The target was a DUF2249 domain-containing protein from Pseudomonadota.

Target sequence: MNDLLDLRALPAPEPMERVLDALDSLADGARLRVLLAREPHPLYGILARTGYRWRSEWQDDGCLVTIARNA

Starting antibody Fv, numbered sequentially along each chain: VH: QVQLVQSGAEVKKPGASVKVSCKASGYLFPVYMMNWMRQAPGQGLEWMGWIFHQLNMTTYADKFQGRVTFTLDTSISTAYMELSRLRSDDTAVYYCARDDFDMDSKDKKVIWGQGTLVTVSS VL: DVVMTQSPLSLPVTLGQPASISCRSSQSVLSDNGINFLHWYLQKPGQSPQLLIYEASNRASGVPDRFSGSGSGTDFTLKISRVEAEDVGVYYCMQDPNRRPTFGQGTKLEIK

This is the structural model for those sequences.
Amino acid sequence: MNDLLDLRALPAPEPMERVLDALDSLADGARLRVLLAREPHPLYGILARTGYRWRSEWQDDGCLVTIARNA
Amino acid sequence: QVQLVQSGAEVKKPGASVKVSCKASGYLFPVYMMNWMRQAPGQGLEWMGWIFHQLNMTTYADKFQGRVTFTLDTSISTAYMELSRLRSDDTAVYYCARDDFDMDSKDKKVIWGQGTLVTVSS
Amino acid sequence: DVVMTQSPLSLPVTLGQPASISCRSSQSVLSDNGINFLHWYLQKPGQSPQLLIYEASNRASGVPDRFSGSGSGTDFTLKISRVEAEDVGVYYCMQDPNRRPTFGQGTKLEIK
């Protein structure tokens, strides 16, 4: 487990800003793991349009989204 | 809460350019992704492109290739669309629209400006 | 480009009756994650478009529960269980994950 970004306690728009900042600096071949308080519907369209793939899974107290660049 | 307020209607001659502004109001905050659409009189919606400042990405629909430029001034929360070499079939209402960045999953929101009528006539 | 085809293009409806609008995409809008990137907008007369349904079946904030969306992949439907006077306008489907968002032609709903 590397680089977990826990954003569950942050108010809007800070979770989006933090995710985008982390994606901008994401090394090729790396994955970003983000833990959010809710399923991030606003994020999915952005990821799809900007060249990322992801998986979301709900855990006990959050939504874990794992993000990587498309090949 | 947050509104997108666009500049006023414009009348232009063929061959001219127009620059439409779209200012976020209610809060001062960065404009991240801004979409631009247009709608000719009595016609449907047409996507023109988007600009995404944080990832330094801009995409223009093929139809507007070479004629449209999107810019952002994040210091005043204002996006701009400039369309050059205007033709009469560019007469339309131009809209800016912004995705909501709120990830607390209350819902997906899209905020639209009120529209800017651009009339191109001889 | 992904072509979005709506049916019907004109939809006269009696108040209180159901209405149904079809949208078909030329390519699947279903992501690997099981998300259909298909959205419905309503443009009321003289207004900017407003989001009704996102990701095929989720109602946007403030949208009455008489509106529902269904479908997957390439075939989608918007339903209004009981049409009210405020529902008059043009309905658009739109896809947005395939680089170039595209709209359907629109369906004009009128009270007859």

All structures and changes in binding were computational predictions, and none was checked by experiment.

The first design introduced VL P97F and left predicted affinity about where it was. The proline, in CDR-L3, had only grazed target A48 and R49, and the phenylalanine grazed A48 alone. The larger ring apparently found little extra surface to cover. The starting Fv remained the template, the best design so far and the base for further edits.

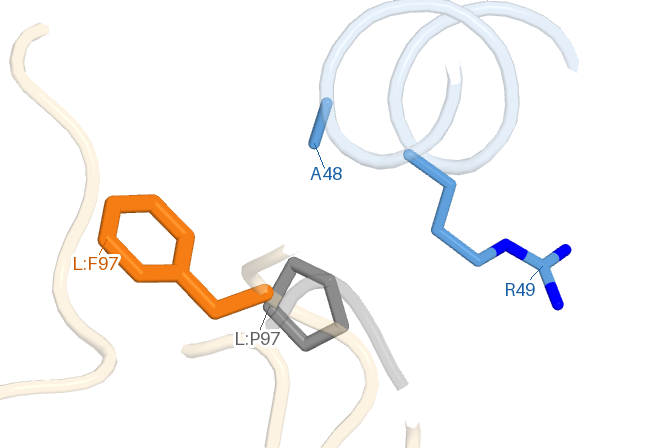
VL P97F beside target A48 and R49, with the old side chain in gray, the new one in orange and target residues in blue. Dashes in these pictures mark polar contacts in a single prediction; the description keeps to bonds found in a majority of the models.

With VH F52P + VL P101A, predicted affinity was essentially unchanged. VH F52 in CDR-H2 had rested against target L20, I46 and T50, whereas the proline made no lasting contact, and VL A101 gave up a faint contact with target R49. VH L55 picked up target L23, which may have offset some of the lost hydrophobic packing. Neither edit was kept.

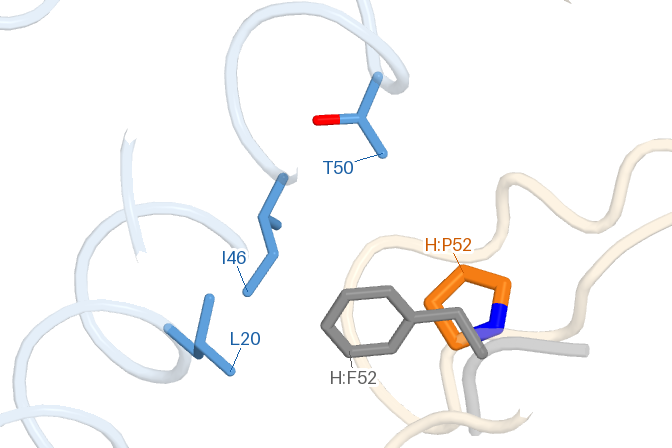
VH F52P with target L20, I46 and T50.

VH P30Y + VH Y32L, both in CDR-H1, made no appreciable difference to predicted affinity. Each original residue had just reached target E17. The new tyrosine lay against target P13, a common pairing of aromatic ring and proline, while the leucine had no steady partner. VL Y54 and E55 lost their packing on target H41, so gains and losses may have cancelled. The template stayed.

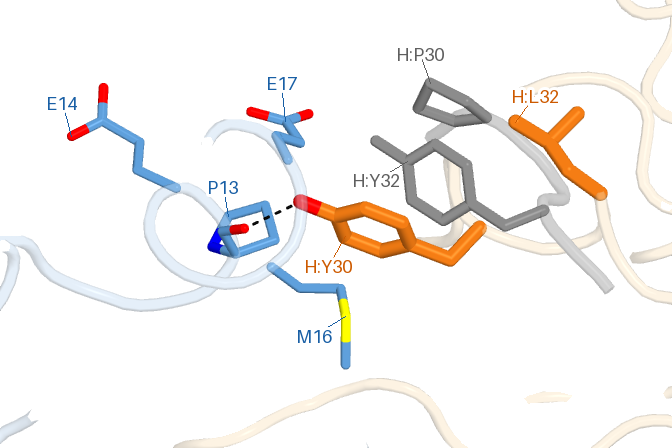
VH P30Y + VH Y32L near target P13, E14, M16 and E17.

Next came VH L55N + VL D96N, and predicted affinity fell. VH L55 had packed against target D24 and T50, and VL D96 had brushed target R49. The edits removed a hydrophobic side chain and a negative charge near an arginine, but the variant could not be placed reliably on the target, so there were no new contacts to show which mattered. The pair was dropped.

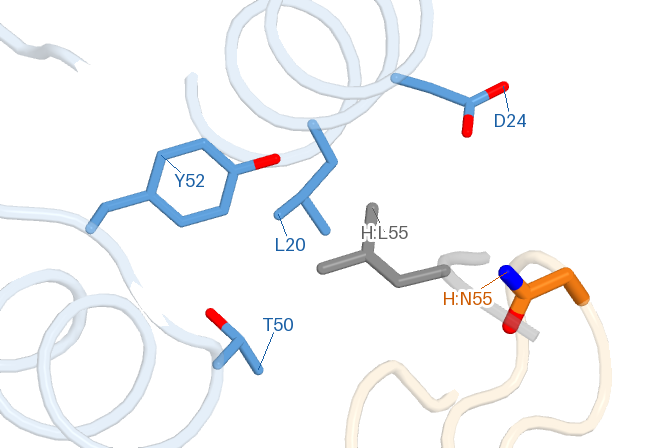
VH L55N, with the variant laid onto the template's pose, near target L20, D24, T50 and Y52.

After VH V31T, predicted affinity held level and the template was retained. Neither valine nor the similarly shaped, more polar threonine made a steady contact from this CDR-H1 position. Elsewhere VH L55 gained target L23, while VL Y54 and E55 stopped packing against target H41, with no evident net effect.

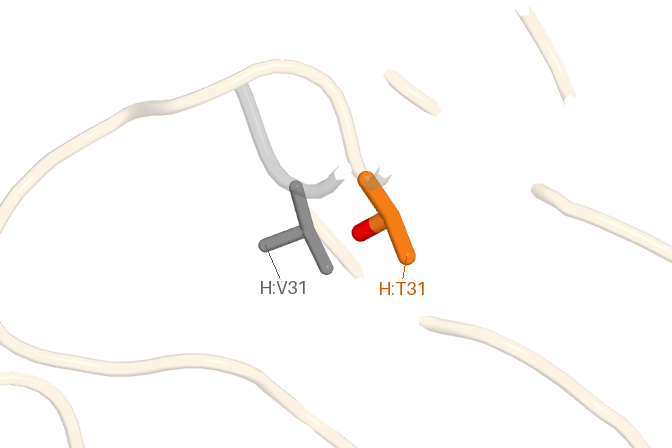
VH V31T, with no target residue near enough to be drawn.

The design VH Y32F + VH K106P + VL D96T roughly matched the template in predicted affinity. The VH edits removed marginal contacts with target E17 and R38, respectively, while VL T96 settled against target R49. VH P30, V31 and L55 gained packing on target P13, M16 and L20, but VH F101, VH D102 and VL Y54 lost theirs on target M16, A12 and H41. This looked like a simple redistribution of contacts, and nothing was carried forward.

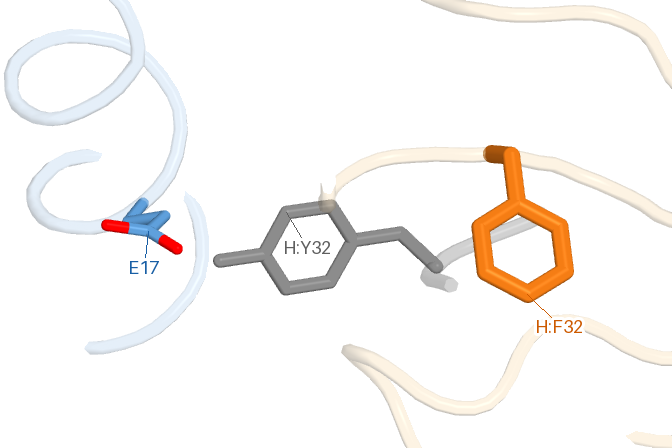
VH Y32F beside target E17.

VH W50K + VH L55N + VL N33I lowered predicted affinity. In the template, VH W50 had skimmed target R49 and T50, VH L55 had leaned on target D24 and T50, and VL N33 had packed against target W54 and hydrogen-bonded to its backbone. An isoleucine side chain cannot make that bond, and a lysine near an arginine risks repulsion. With no trustworthy model of the complex, these remained conjectures, and the design was set aside.

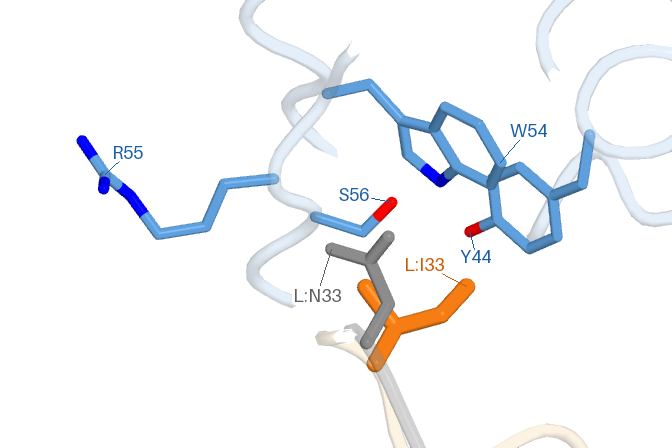
VL N33I with target Y44, W54, R55 and S56.

With VH Q54H + VH K106P, predicted affinity rose. VH Q54 in CDR-H2 had simply packed against target L20. The histidine packed against both L20 and D21 of that target helix, hydrogen-bonding to their backbone and to the D21 side chain. In CDR-H3, VH P106 rested on target R38, which the like-charged lysine had hardly reached. VH W50 also gained packing on target T50, and VH M103 on target P42. Either the new hydrogen bonds or a better-seated loop could have been responsible, and both edits entered the template.

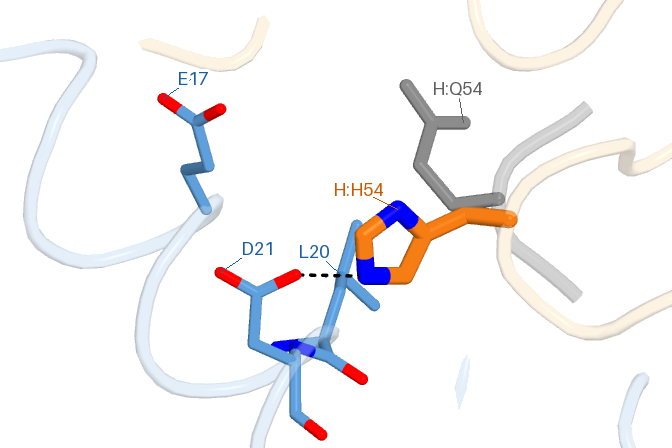
VH Q54H with target E17, L20 and D21.

VH D99E raised predicted affinity further. This CDR-H3 aspartate had formed a salt bridge with target R49 in the starting Fv, but in the current template it only grazed target P42. Glutamate made the bridge again, plausibly because its extra methylene gave the carboxylate more reach. VH P30, V31 and M33 gained packing on target P13, M16 and R49, respectively, while VH N35 and W50 lost contacts with target R49 and VH F52 with target T50. As the sole edit, it could be credited with the gain, and it was kept.

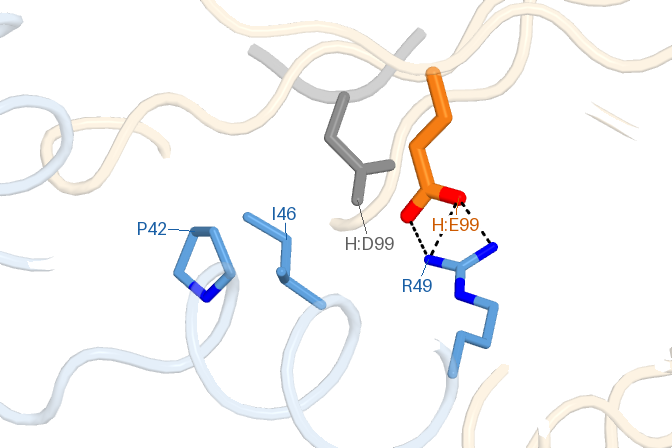
VH D99E with target P42, I46 and R49.

For VH D104Y + VL I35L, predicted affinity scarcely moved. VH D104 had lain against target A12, and the tyrosine lay against target P15 and R38 instead. VL L35 in CDR-L1 packed on target Y44 as the isoleucine had, and VH F101 lost target R49. Trading one patch for another seemed to bring no advantage, so the template stood.

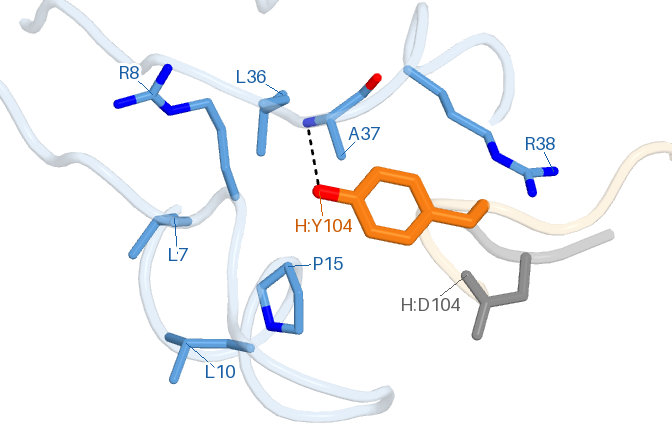
VH D104Y among target L7, R8, L10, P15, L36, A37 and R38.

VH F29S + VH M103L also left predicted affinity about the same. The serine gave up the phenylalanine's packing on target A12 and P13. VH M103 had occupied a hydrophobic patch formed by target P15, M16, L36, P40 and L43, and leucine kept much of it, losing L36 and L43 but adding P42. VH V31 gained target L20, and VH F101 lost target R49. The patch appeared to accept either nonpolar side chain, though neither edit was adopted.

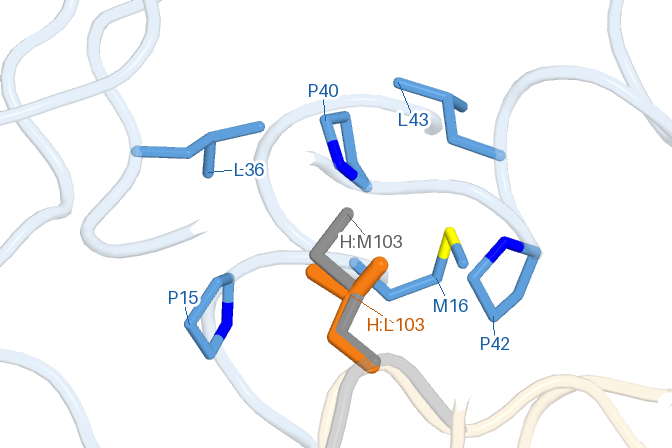
VH M103L among target P15, M16, L36, P40, P42 and L43.

When VH F101M + VL S31F was tried, predicted affinity fell. VH F101 had spanned target P42, I46 and R49, whereas methionine packed against target M16 instead. VL F31 kept the serine's contact with target W54 and added A48. New hydrogen bonds ran from VH Y32 to target E17 and from VH N35 to target R49, but VH V31, M33 and L55 each lost packing. Removing the CDR-H3 ring was a plausible cause, although the added bulk in VL could not be excluded. Both edits were discarded.

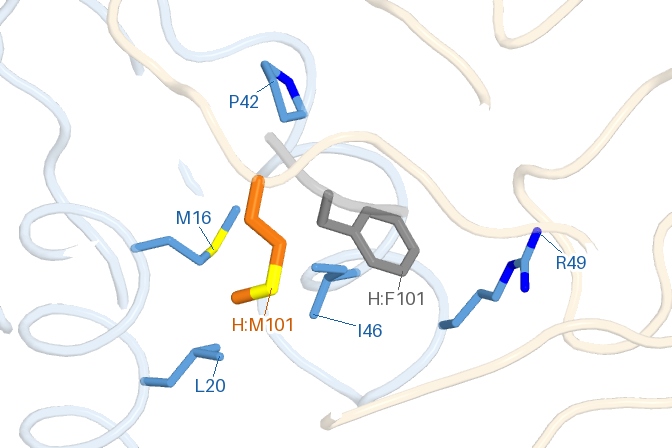
VH F101M with target M16, L20, P42, I46 and R49.

VH E99D + VH D107E + VL P97L brought a fall in predicted affinity and was not kept. VH D99 still formed the salt bridge with target R49, while VH E107 and VL L97 only brushed target P42 and A48, respectively. VH F101 exchanged target R49 for M16, and VH W50 lost target T50. The result agreed with the earlier preference for glutamate and suggested that the bridge's geometry might matter, although the accompanying edits could have contributed.

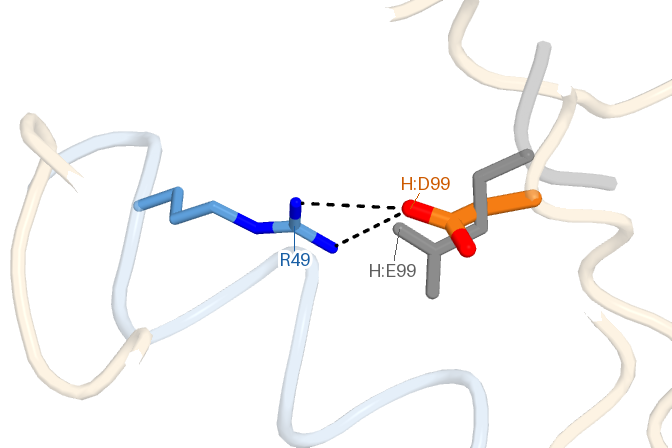
VH E99D beside target R49.

VL D96Y produced no clear change in predicted affinity. In this template the CDR-L3 aspartate packed against target R49 and formed a salt bridge with it. Tyrosine lost the charge but covered target G45 as well as R49. VH W50 replaced VH F101 against that arginine, and VH M103 lost target L43. The added packing perhaps paid for the missing bridge, and the template kept its aspartate.

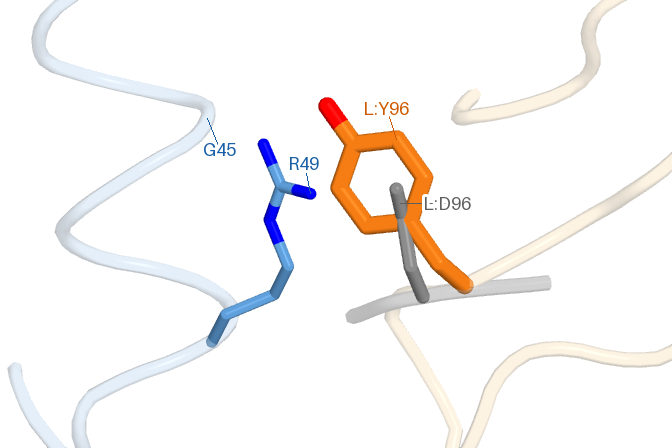
VL D96Y with target G45 and R49.

With VL R99Y, predicted affinity fell sharply. The CDR-L3 arginine had made only glancing contact with target R49 and T50, and tyrosine made none that lasted. Nearby, VH W50 moved from target T50 to R49 and VL P97 gained target A48 and R49, while VH F101 lost target R49 and VL F37 lost target A48. These shifts did not explain so large a fall. The arginine, which was retained, may have supported the loop or the pairing of VH with VL.

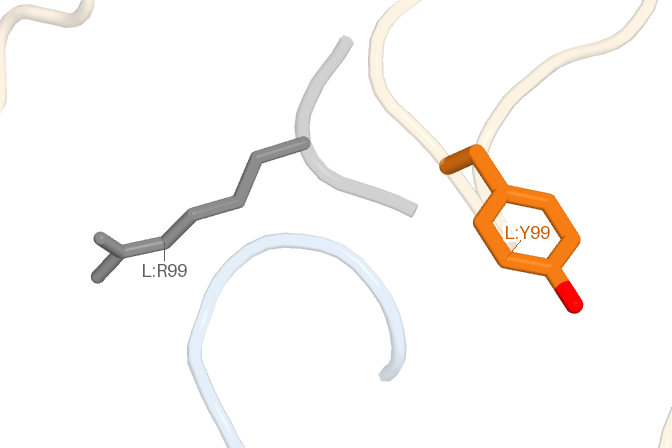
VL R99Y, with the old binder laid onto the new pose and no target residue near enough to be drawn.

VH L55N + VL A60L + VL P97F gave a rise in predicted affinity and became the template. VH N55 surrendered the leucine's packing on target L20, D24 and T50 and only grazed D24, but its neighbour VH H54 gained a hydrogen bond to that aspartate. VL L60 in CDR-L2 had no steady target contact, and VL F97 lightly touched target A48 and W54. VH W50 shifted from target T50 to R49, which VH F101 left. A more polar CDR-H2 tip may have suited the acidic side of the helix, but no edit was isolated. On the starting Fv, VL P97F alone had been neutral and VH L55N had appeared in two poorer designs, so context probably mattered.

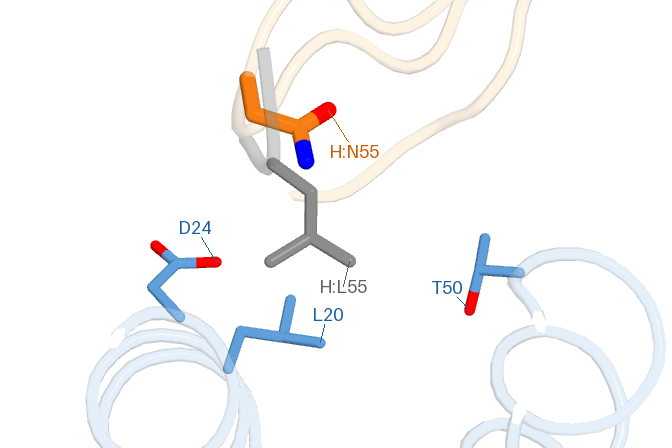
VH L55N with target L20, D24 and T50.

Under VH P30L + VH F101L, predicted affinity fell. VH P30 had packed against target P13, whereas leucine merely skimmed target E17. VH L101 kept target I46 but exchanged P42 for M16. Some packing was gained around VH V31 and H54 and between VH W50 and target T50, but VH M33 and W50 came off target R49, and VL F37 off target A48. Replacing VH F101 had again accompanied a decline, again alongside another edit, and the template was left alone.

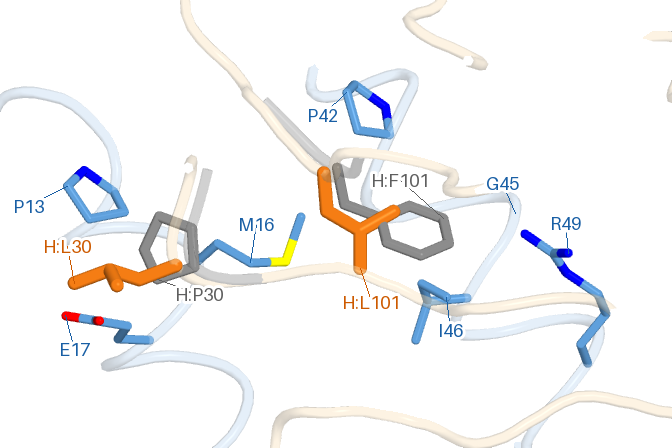
VH P30L + VH F101L with target P13, M16, E17, P42, G45, I46 and R49.

VH Y32F on its own left predicted affinity much as it was. Neither ring made steady contact with the target, so the hydroxyl seemed dispensable. VH H54 gained packing on target D24, VL I35 reached target H41 and VH D104 formed a salt bridge with target R38, but these brought no discernible benefit, and the edit was not taken up.

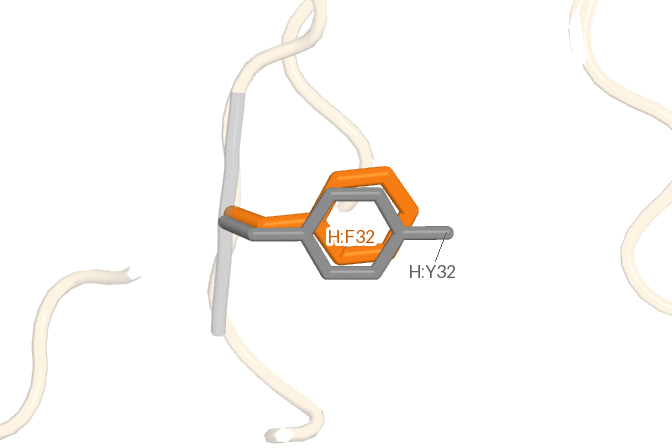
VH Y32F, with no target residue close enough to appear.

The best design overall carried VH Q54H + VH L55N + VH D99E + VH K106P + VL A60L + VL P97F. Its predicted affinity was far above that of the starting Fv, and its interface was modelled with confidence.

Final sequence: VH: QVQLVQSGAEVKKPGASVKVSCKASGYLFPVYMMNWMRQAPGQGLEWMGWIFHHNNMTTYADKFQGRVTFTLDTSISTAYMELSRLRSDDTAVYYCAREDFDMDSPDKKVIWGQGTLVTVSS VL: DVVMTQSPLSLPVTLGQPASISCRSSQSVLSDNGINFLHWYLQKPGQSPQLLIYEASNRLSGVPDRFSGSGSGTDFTLKISRVEAEDVGVYYCMQDFNRRPTFGQGTKLEIK

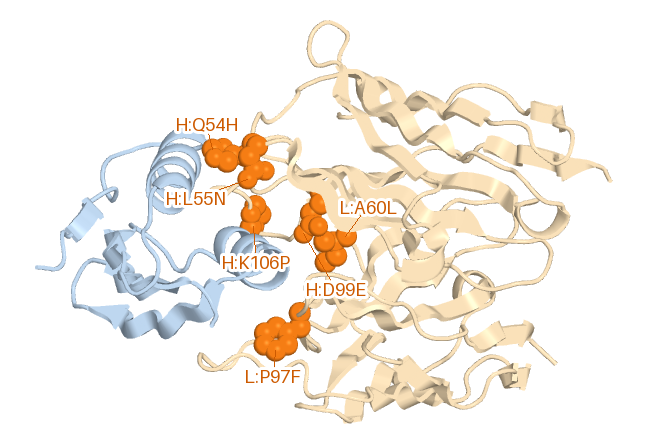
The whole final complex, with the target in pale blue, the binder in pale orange and the side chains that differ from the start as orange spheres.

Taken together, the predictions favored a binder that surrounded target R49 with acidic and nonpolar side chains. Glutamate at VH 99 was the best-supported choice, joined by VH M33 and W50 and by VL D96, where tyrosine served about as well. Along the target helix bearing L20, D21 and D24, they favored hydrogen bonding from a histidine at VH 54, with asparagine beside it, although these, like VH P106, arrived only in combined edits. The hydrophobic surface was best met by phenylalanine at VH 101 against target P42 and I46, and by methionine or leucine at VH 103 against target P15, M16 and P40. VL S31, N33, I35 and F37 covered the region of target Y44, A48 and W54, with VL N33 supplying hydrogen bonds and VL E55 bonding to target H41.

The predictions argued most strongly against tyrosine in place of VL R99, despite how little that arginine touched the target. With less certainty, they disfavored aliphatic replacements for VH F101, and the design that put a lysine near target R49 while removing the hydrogen bond of VL N33. Extra contacts alone were often not enough to raise predicted affinity.